Client: The target is a DUF2262 domain-containing protein from an Acidobacteriota bacterium: MTRTTLKDKIYGQMFWEEWDEGEAYWYAPMEGDGGERFELLIRADSALDFLMVAATHSTYKRLLENIKSICDETVREVLENSRSLFKKKRQRDSAAETINKNLQLFSIKIYQDLSAEINFAGRDEEDAEEVFYALIDADGNLTEAGLSEL

The starting design is a 94-residue minibinder: SAAAQRARARELWRRFKPIFRAVMRRLRRRADDDDDEETRRLAREARQILSAHYIQLLLVELSDDDDDDDDARREFLRVMRELLEQLERLARRV

Backbone model:
Amino acid sequence: MTRTTLKDKIYGQMFWEEWDEGEAYWYAPMEGDGGERFELLIRADSALDFLMVAATHSTYKRLLENIKSICDETVREVLENSRSLFKKKRQRDSAAETINKNLQLFSIKIYQDLSAEINFAGRDEEDAEEVFYALIDADGNLTEAGLSEL
Amino acid sequence: SAAAQRARARELWRRFKPIFRAVMRRLRRRADDDDDEETRRLAREARQILSAHYIQLLLVELSDDDDDDDDARREFLRVMRELLEQLERLARRV
């Protein structure tokens, strides 16, 4: 049937998607500068709240400008939480570098308060049901990082 | 060989995942009934074991194929087995 859509100056063609439990998003398939594909999801209570899309433009641009730094911080935070297994800082730094080189942006979700969730997945991982996630507050600070199931 | 080590790591991961999911399902049910600090502590412990186990898997998968990385892959596999045992012990407590 006909999908509710929106054409956005920054995101291009977006699609209104309603998920379980009343959760709904404006969705856009996105492409990064290197050709990598990822999903953009913008949380909104209703498709009539299309002004929310434009309200995210500044946040989105800041997130992309810092995406590599965010990925590095995310991996390092996860490794720090595993410090009992990687006792030496040099070992954690080496692991972080190896992992960072092989992650790619998978999705960006921006909430109504302009906080965000960013997910990174392995480039060649056959069972990529797991992601490194980062929660970023409205000011751009990393507030939580970890591994989760998709 | 590196291929064999990667296959072993994938096998350990296949065994790990269903146990982890069962643990988290049981902890979620306990939290629904009576959300207490012990349940939250056990959930944090389980997630830390998951993170450590998955990191070792990635390091085995992402290592170079050359013989210089063979010792590192062996150590990552040893840690994965230990973490699987830790998860199994946690599962018995839940």
């Amino acid at each position: 049937m006909t999908r509710t859509t929106l054409k956005d100056k920054i995101y291009g063609q977006m699609f209104w998607e309603e998920w379980d439990e009343g959760e709904a998003y404006w969705y856009a398939p996105m492409e990064g500068d290197g050709g990598e594909r990822f999903e953009l999801l913008i949380r909104a209570d209703s498709a009539l709240d299309f002004l929310m899309v434009a309200a995210t433009h500044s946040t989105y641009k800041r997130l992309l400008e810092n995406i590599k730094s965010i990925c590095d911080e995310t991996v390092r935070e996860v490794l720090e939480n595993s410090r009992s297994l990687f006792k030496k800082k040099r070992q954690r730094d080496s692991a972080a570098e190896t992992i960072n080189k092989n992650l790619q942006l998978f999705s960006i979700k921006i909430y109504q308060d302009l906080s965000a969730e960013i997910n990174f997945a392995g480039r060649d991982e056959e069972d990529a049901e797991e992601v490194f996630y980062a929660l970023i507050d409205a000011d751009g600070n990393l507030t939580e990082a970890g591994l989760s199931e998709l | 060989s590196a291929a064999a080590q990667r296959a072993r790591a994938r096998e350990l991961w296949r065994r790990f995942k269903p146990i982890f999911r069962a643990v988290m399902r049981r902890l979620r049910r306990r939290a629904d009934d009576d959300d207490d600090e012990e349940t939250r502590r056990l959930a944090r412990e389980a997630r830390q074991i998951l993170s450590a186990h998955y990191i070792q898997l990635l390091l085995v998968e992402l290592s170079d194929d050359d013989d210089d990385d063979d010792d590192a892959r062996r150590e990552f596999l040893r840690v994965m087995r230990e973490l699987l045992e830790q998860l199994e012990r946690l599962a018995r407590r839940v």

Where do they meet?

Consultant: Every structure and outcome here is computed, with binding judged from predicted complexes rather than measured. The target offers a hydrophobic patch, including V78, L79, L85, F86, A95 and I99, and an acidic edge of E129, E130 and E149. The binder's second helix covers the patch, while its first faces the acids. The best design so far serves as the template for each round.

Client: Is complex formation favoured or disfavoured by I55Y+L62Q?

Consultant: Disfavoured, in the prediction. In the template, I55 rests on target V78, L79 and F86, and L62 on target T98 and N102. The variant has no reliable placement. A bulky tyrosine or a polar glutamine could each spoil that packing.

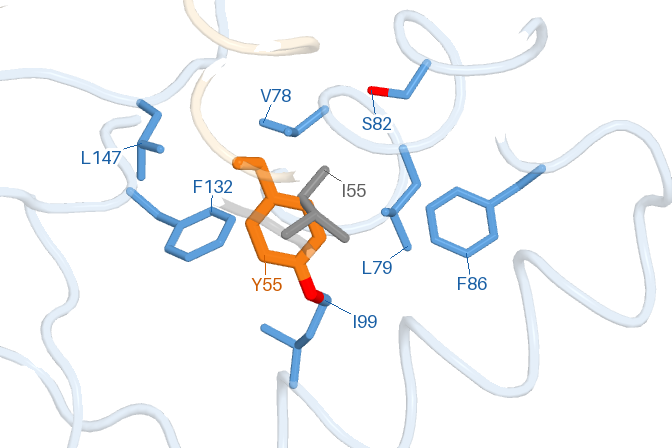
I55Y near target V78, L79 and F86, with the old side chain gray, the new one orange and target residues blue. Throughout, dashed lines are the polar contacts of just the one model drawn; the discussion ignores those that don't recur across predictions.

Client: Should Y54D bind worse than the template?

Consultant: Yes, it is predicted to. Y54 hydrogen-bonds to target E125 and lies against E130 and L147; with aspartate, no convincing complex emerges. Losing the ring and putting negative charge beside glutamates are both plausible causes.

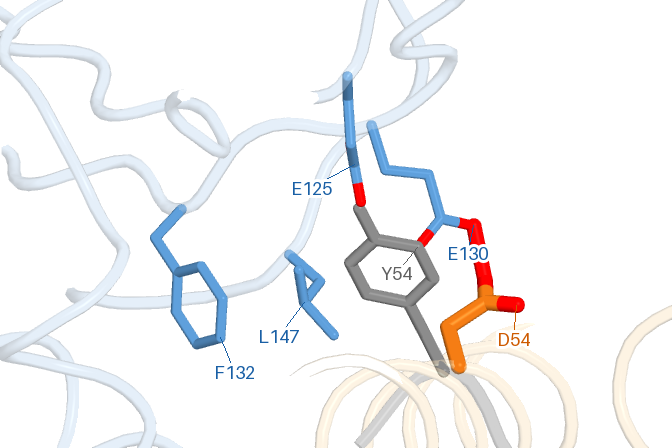
Y54D with target E125, E130, F132 and L147.

Client: Describe how A52G binds.

Consultant: Far more tightly, as modelled, so it becomes the template. A52 sits against target L85, whereas glycine only grazes target S82 and R83. Binder E45 gains a salt bridge to that R83, and Q48 a backbone hydrogen bond. Removing the methyl may let the helix settle differently in this setting.

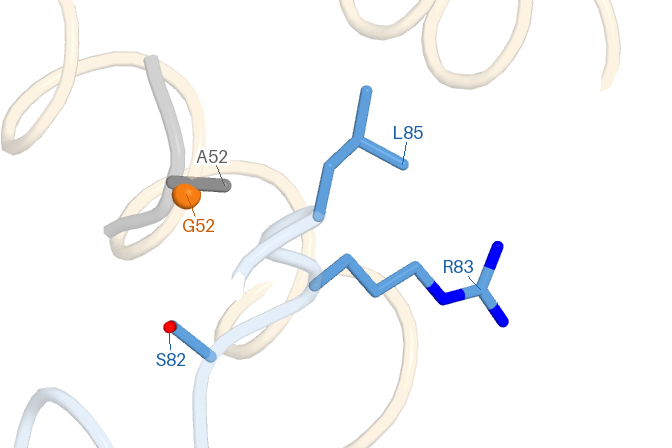
A52G with target S82, R83 and L85.

Client: Should I expect Y54F to leave binding intact?

Consultant: No, expect a large change for the worse. Y54 leans on target E130 and L147, but phenylalanine leaves the placement uncertain. The hydroxyl seems to matter, although this template shows no steady hydrogen bond from it to explain why.

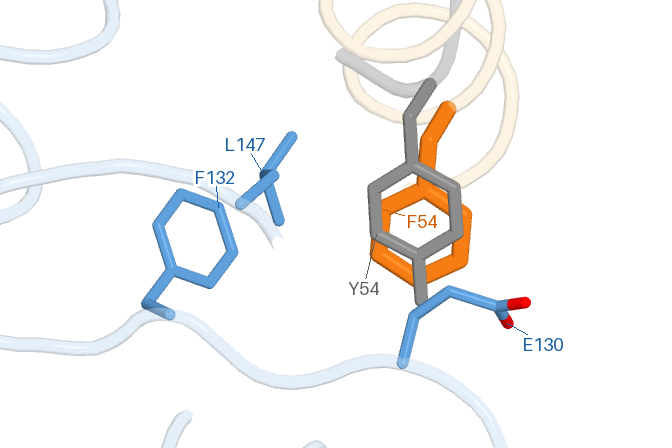
Y54F with target E130, F132 and L147.

Client: Is Q86V worth pursuing?

Consultant: No, predicted binding is far worse. Q86, on the binder's third helix, hydrogen-bonds to target R83; valine cannot, and makes no lasting contact. The binder shifts, gaining some contacts but losing W13's with target E130 and R21's salt bridge to E149. The glutamine may help anchor this arrangement.

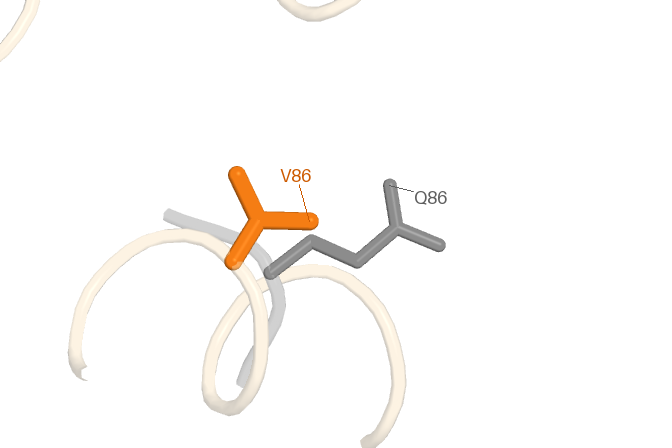
Q86V, with the old binder laid onto the new pose and no target residue close enough to draw.

Client: Would I regret ordering I49Y+G52N?

Consultant: Probably; computed binding gets much worse. Y49 gives up isoleucine's contact with target R83. N52 hydrogen-bonds to target S82 and meets L85, but the binder moves, and W13 and K17 lose target E130 and E129. Either larger side chain might force that move.

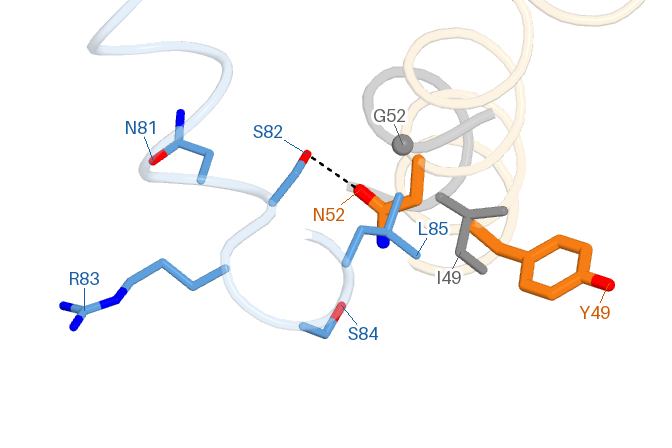
I49Y+G52N with target S82, R83 and L85.

Client: Does K17R+V79T favour the complex?

Consultant: It is predicted to disfavour it strongly. R17 keeps lysine's salt bridge to target E129. On the binder's third helix, V79 packs against target L85, which the more polar threonine hardly reaches. Binder E45 and Q48 also lose target R83. Weaker hydrophobic packing may contribute, but the mutations aren't separated here.

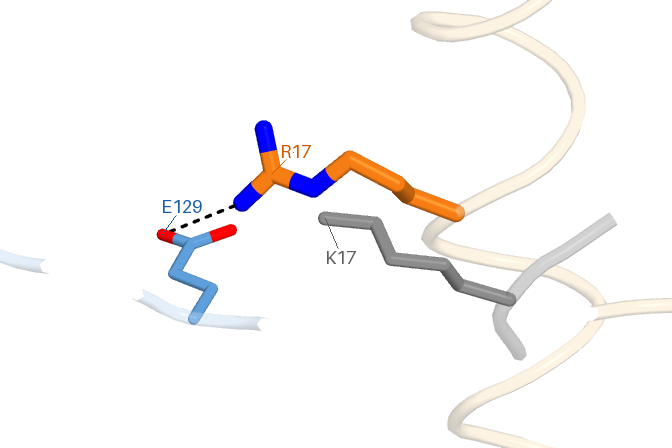
K17R with target E129.

Client: Should V79I bind worse than the template?

Consultant: Yes, worse in the prediction. Both side chains lie against target L85, so the contacts don't account for it.

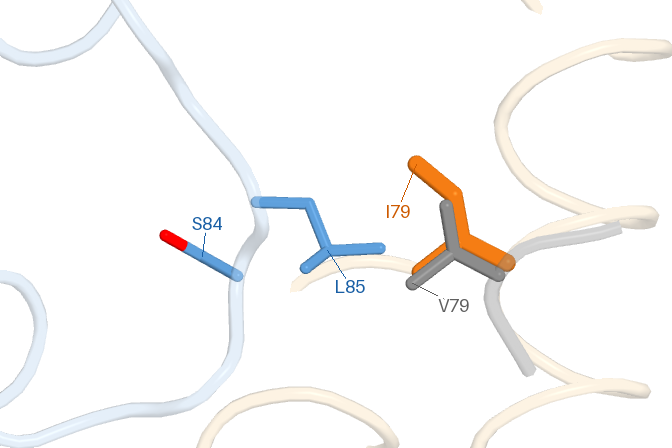
V79I with target S84 and L85.

Client: How does Q56E+L59M compare?

Consultant: It is expected to bind much more weakly. Position 56 only skims the target around S84, before and after. M59 keeps leucine's contacts with target F86, A95 and I99 but drops T98, while binder E45 and I49 lose target R83. Either the new charge or methionine's different shape could be responsible.

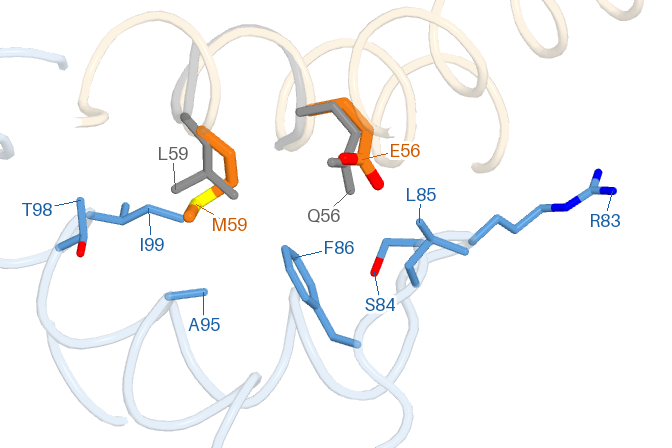
Q56E+L59M with target S84, F86, A95, T98 and I99.

Client: Does L50F+Q56H leave binding intact or change it?

Consultant: It changes predicted binding for the better, and both carry forward. L50 has no stable contact, whereas F50 spreads over target E130, L147, S148 and E149. H56 packs against target L85 and F86, where glutamine makes only glancing contact. The binder shifts, giving up the E45 and Q48 links to target R83 while R21 gains a salt bridge to E129. Both rings plausibly help by covering more surface.

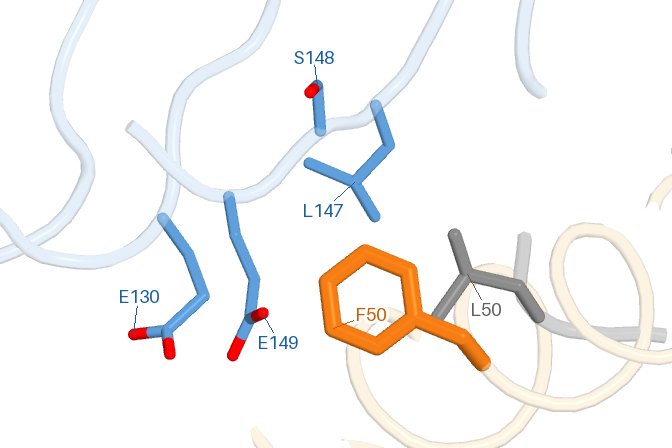
L50F with target E130, L147, S148 and E149.

Client: Is W13H+K17R one to pursue?

Consultant: No, it is modelled to bind worse. H13 swaps tryptophan's packing on target E130 for a hydrogen bond. R17 extends lysine's salt bridge with target E129 to E130 and E149, but binder R21 loses E129. The added polar contacts may not repay the loss of the broad ring.

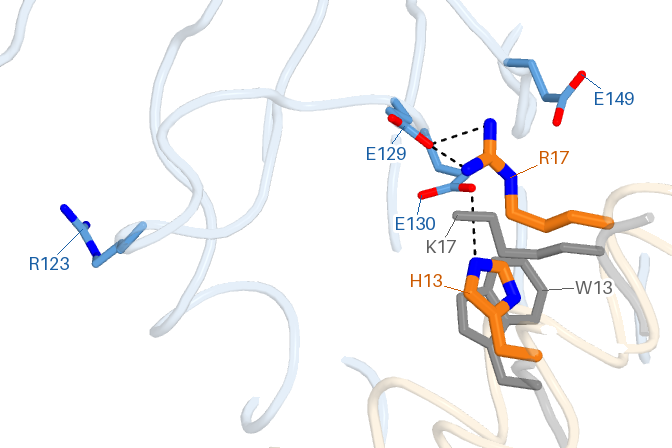
W13H+K17R with target E129, E130 and E149.

Client: Is G52A an order I'd regret?

Consultant: Probably; predicted binding worsens, so glycine stays. Either residue just brushes target L85, and the contacts offer no clear explanation.

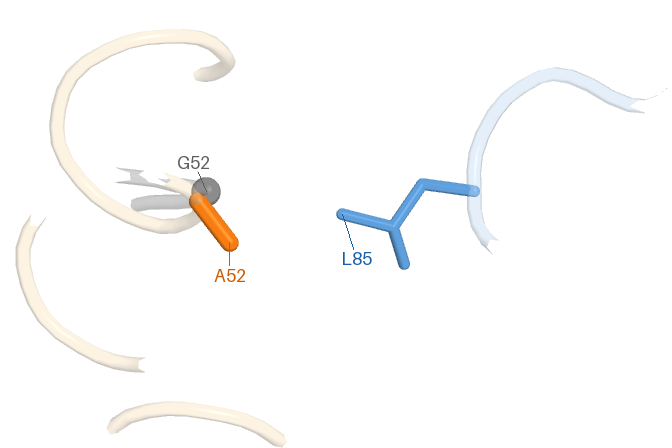
G52A with target L85.

Client: Is the complex favoured by Q48S+L59G+L83Y?

Consultant: It is heavily disfavoured in the prediction. Binder Q48 and L83 contribute little contact in the template, but L59 nestles among target F86, A95, T98 and I99. The variant finds no dependable position. Glycine would empty that spot and could loosen the helix, making it the likeliest cause, though it isn't isolated.

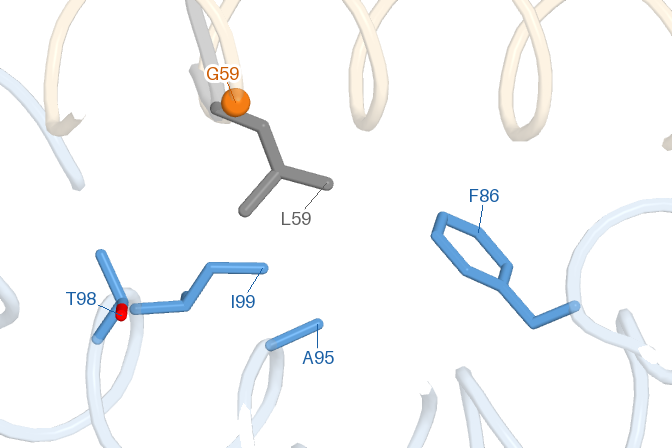
L59G with target F86, A95, T98 and I99, the variant laid onto the earlier design's pose.

Client: Should G52A+H56A+D67P bind worse than the template?

Consultant: No, it is predicted to bind better, and all three enter the template. A52 now packs against target L85, A56 gives up histidine's contacts with L85 and F86, and position 67 stays off the target. Binder I55 trades target F86 for L85, and L62 gains I99. Since G52A alone does worse, its value seems to depend on its companions; perhaps a smaller residue at 56 lets the helix reseat.

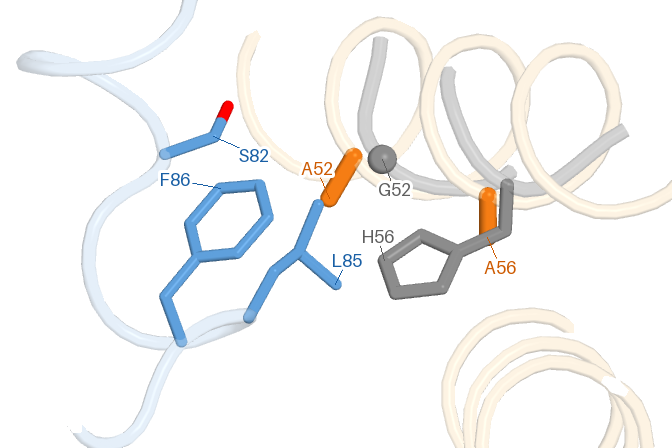
G52A+H56A with target S82, L85 and F86.

Client: Describe binding with K17R alone.

Consultant: About the same as the template, as computed, so lysine stays. Arginine adds salt bridges with target E130 and E149 to the one with E129, without evident benefit. A positive charge may be enough here, which casts suspicion on V79T and W13H in the earlier pairs, though those templates differ.

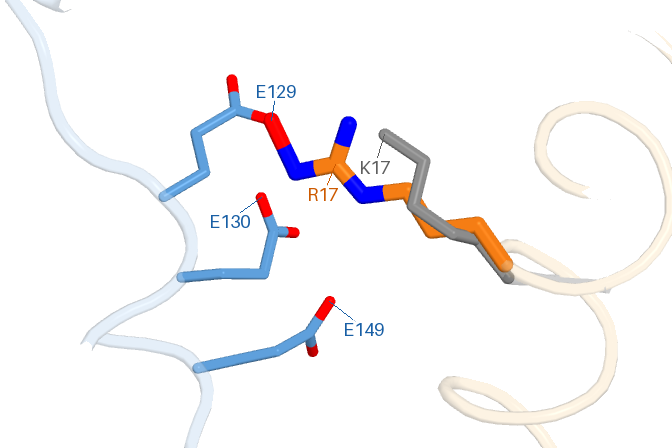
K17R with target E129, E130 and E149.

Client: Should I expect W13H+K17R+I55V to change binding?

Consultant: Yes, the predicted change is for the worse. H13 again hydrogen-bonds to target E130, R17 bridges the three glutamates, and R21 loses E129. The shorter V55 keeps target L79 and L85 but no longer reaches V78 or L147. As K17R alone is neutral, the cost probably comes from shrinking 13, 55 or both.

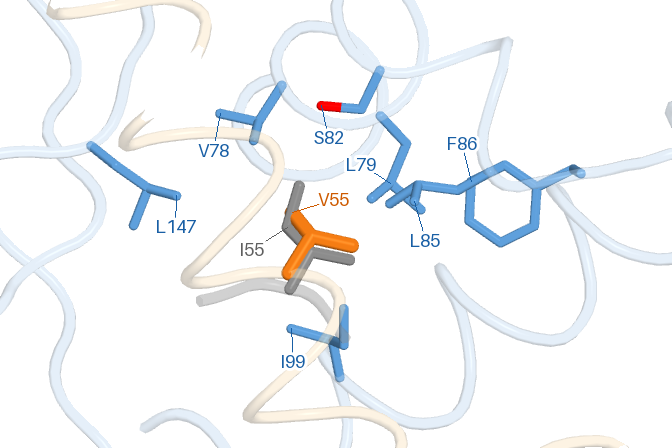
I55V with target V78, L79, L85 and L147.

Client: Is I55M worth pursuing?

Consultant: No, it is expected to bind far worse. Methionine keeps target V78 and L79 but exchanges L85 and L147 for F86. Binder L59 gains target T98, while L58 and L62 both lose I99. Isoleucine's branched shape apparently seats the helix better than a flexible chain does.

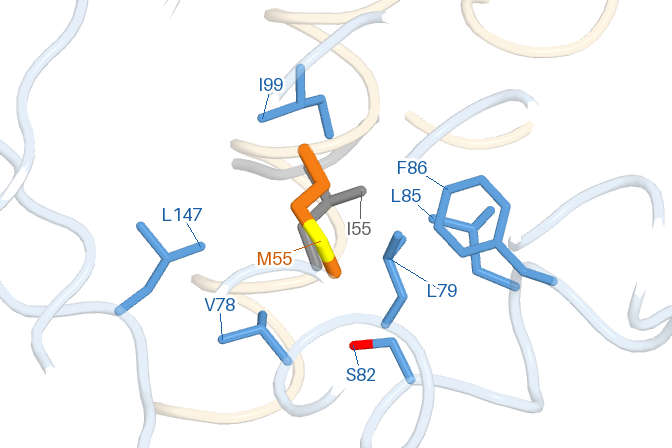
I55M with target V78, L79, L85, F86 and L147.

Client: Would I regret A72E?

Consultant: Not really; predicted binding is essentially unchanged, and the template stands. Neither residue at this third-helix position holds any contact with the target.

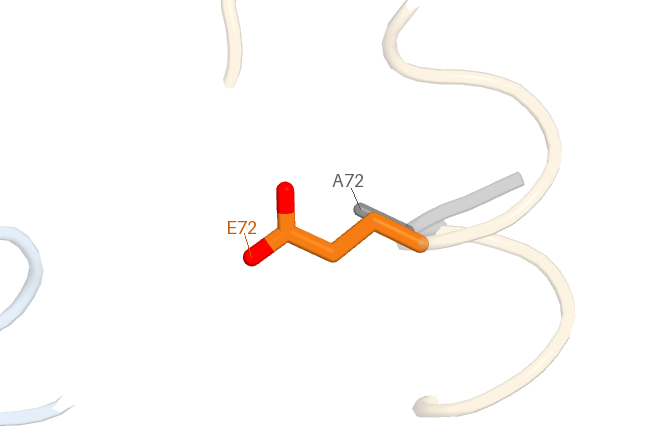
A72E, with no target residue close enough to draw.

Client: Which design comes out best overall?

Consultant: The one carrying L50F+Q56A+D67P relative to the start, with alanine restored at 52. It is predicted to bind far better than the starting design, with a confidently modelled interface: SAAAQRARARELWRRFKPIFRAVMRRLRRRADDDDDEETRRLAREARQIFSAHYIALLLVELSDDDPDDDDARREFLRVMRELLEQLERLARRV

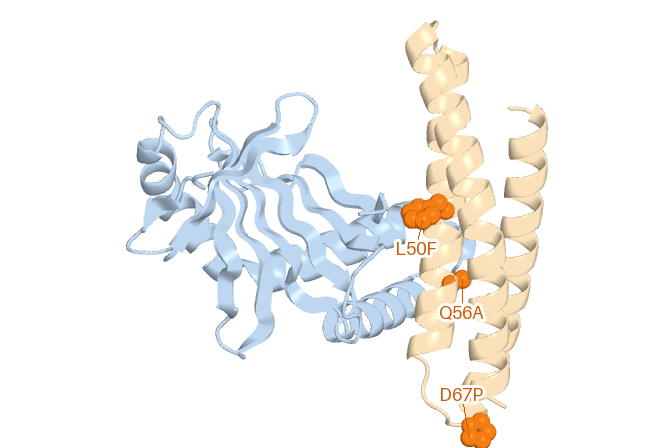
The final complex, with the target pale blue, the binder pale orange and side chains that differ from the start as orange spheres.

Client: So what does this target want from a binder?

Consultant: The predictions favour a hydrophobic second helix, with I55 against target V78, L79, L85 and L147, and leucines at 58, 59 and 62 around target I99. Beside these they favour aromatic rings on target E130 and L147: F50, which arrives in an improving pair, and Y54, complete with its hydroxyl. On the first helix, they favour keeping W13 against target E130 and positive charges at 17 and 21 facing E129 and E149. Position 52 does best small, with glycine or alanine depending on its neighbours, and the best design pairs A52 with A56.

They argue against replacing Y54, reshaping I55 or stripping L59 of its side chain, and for caution at binder V79 and Q86. Extra salt bridges or hydrogen bonds do not by themselves improve predicted binding, least of all when hydrophobic packing is given up for them.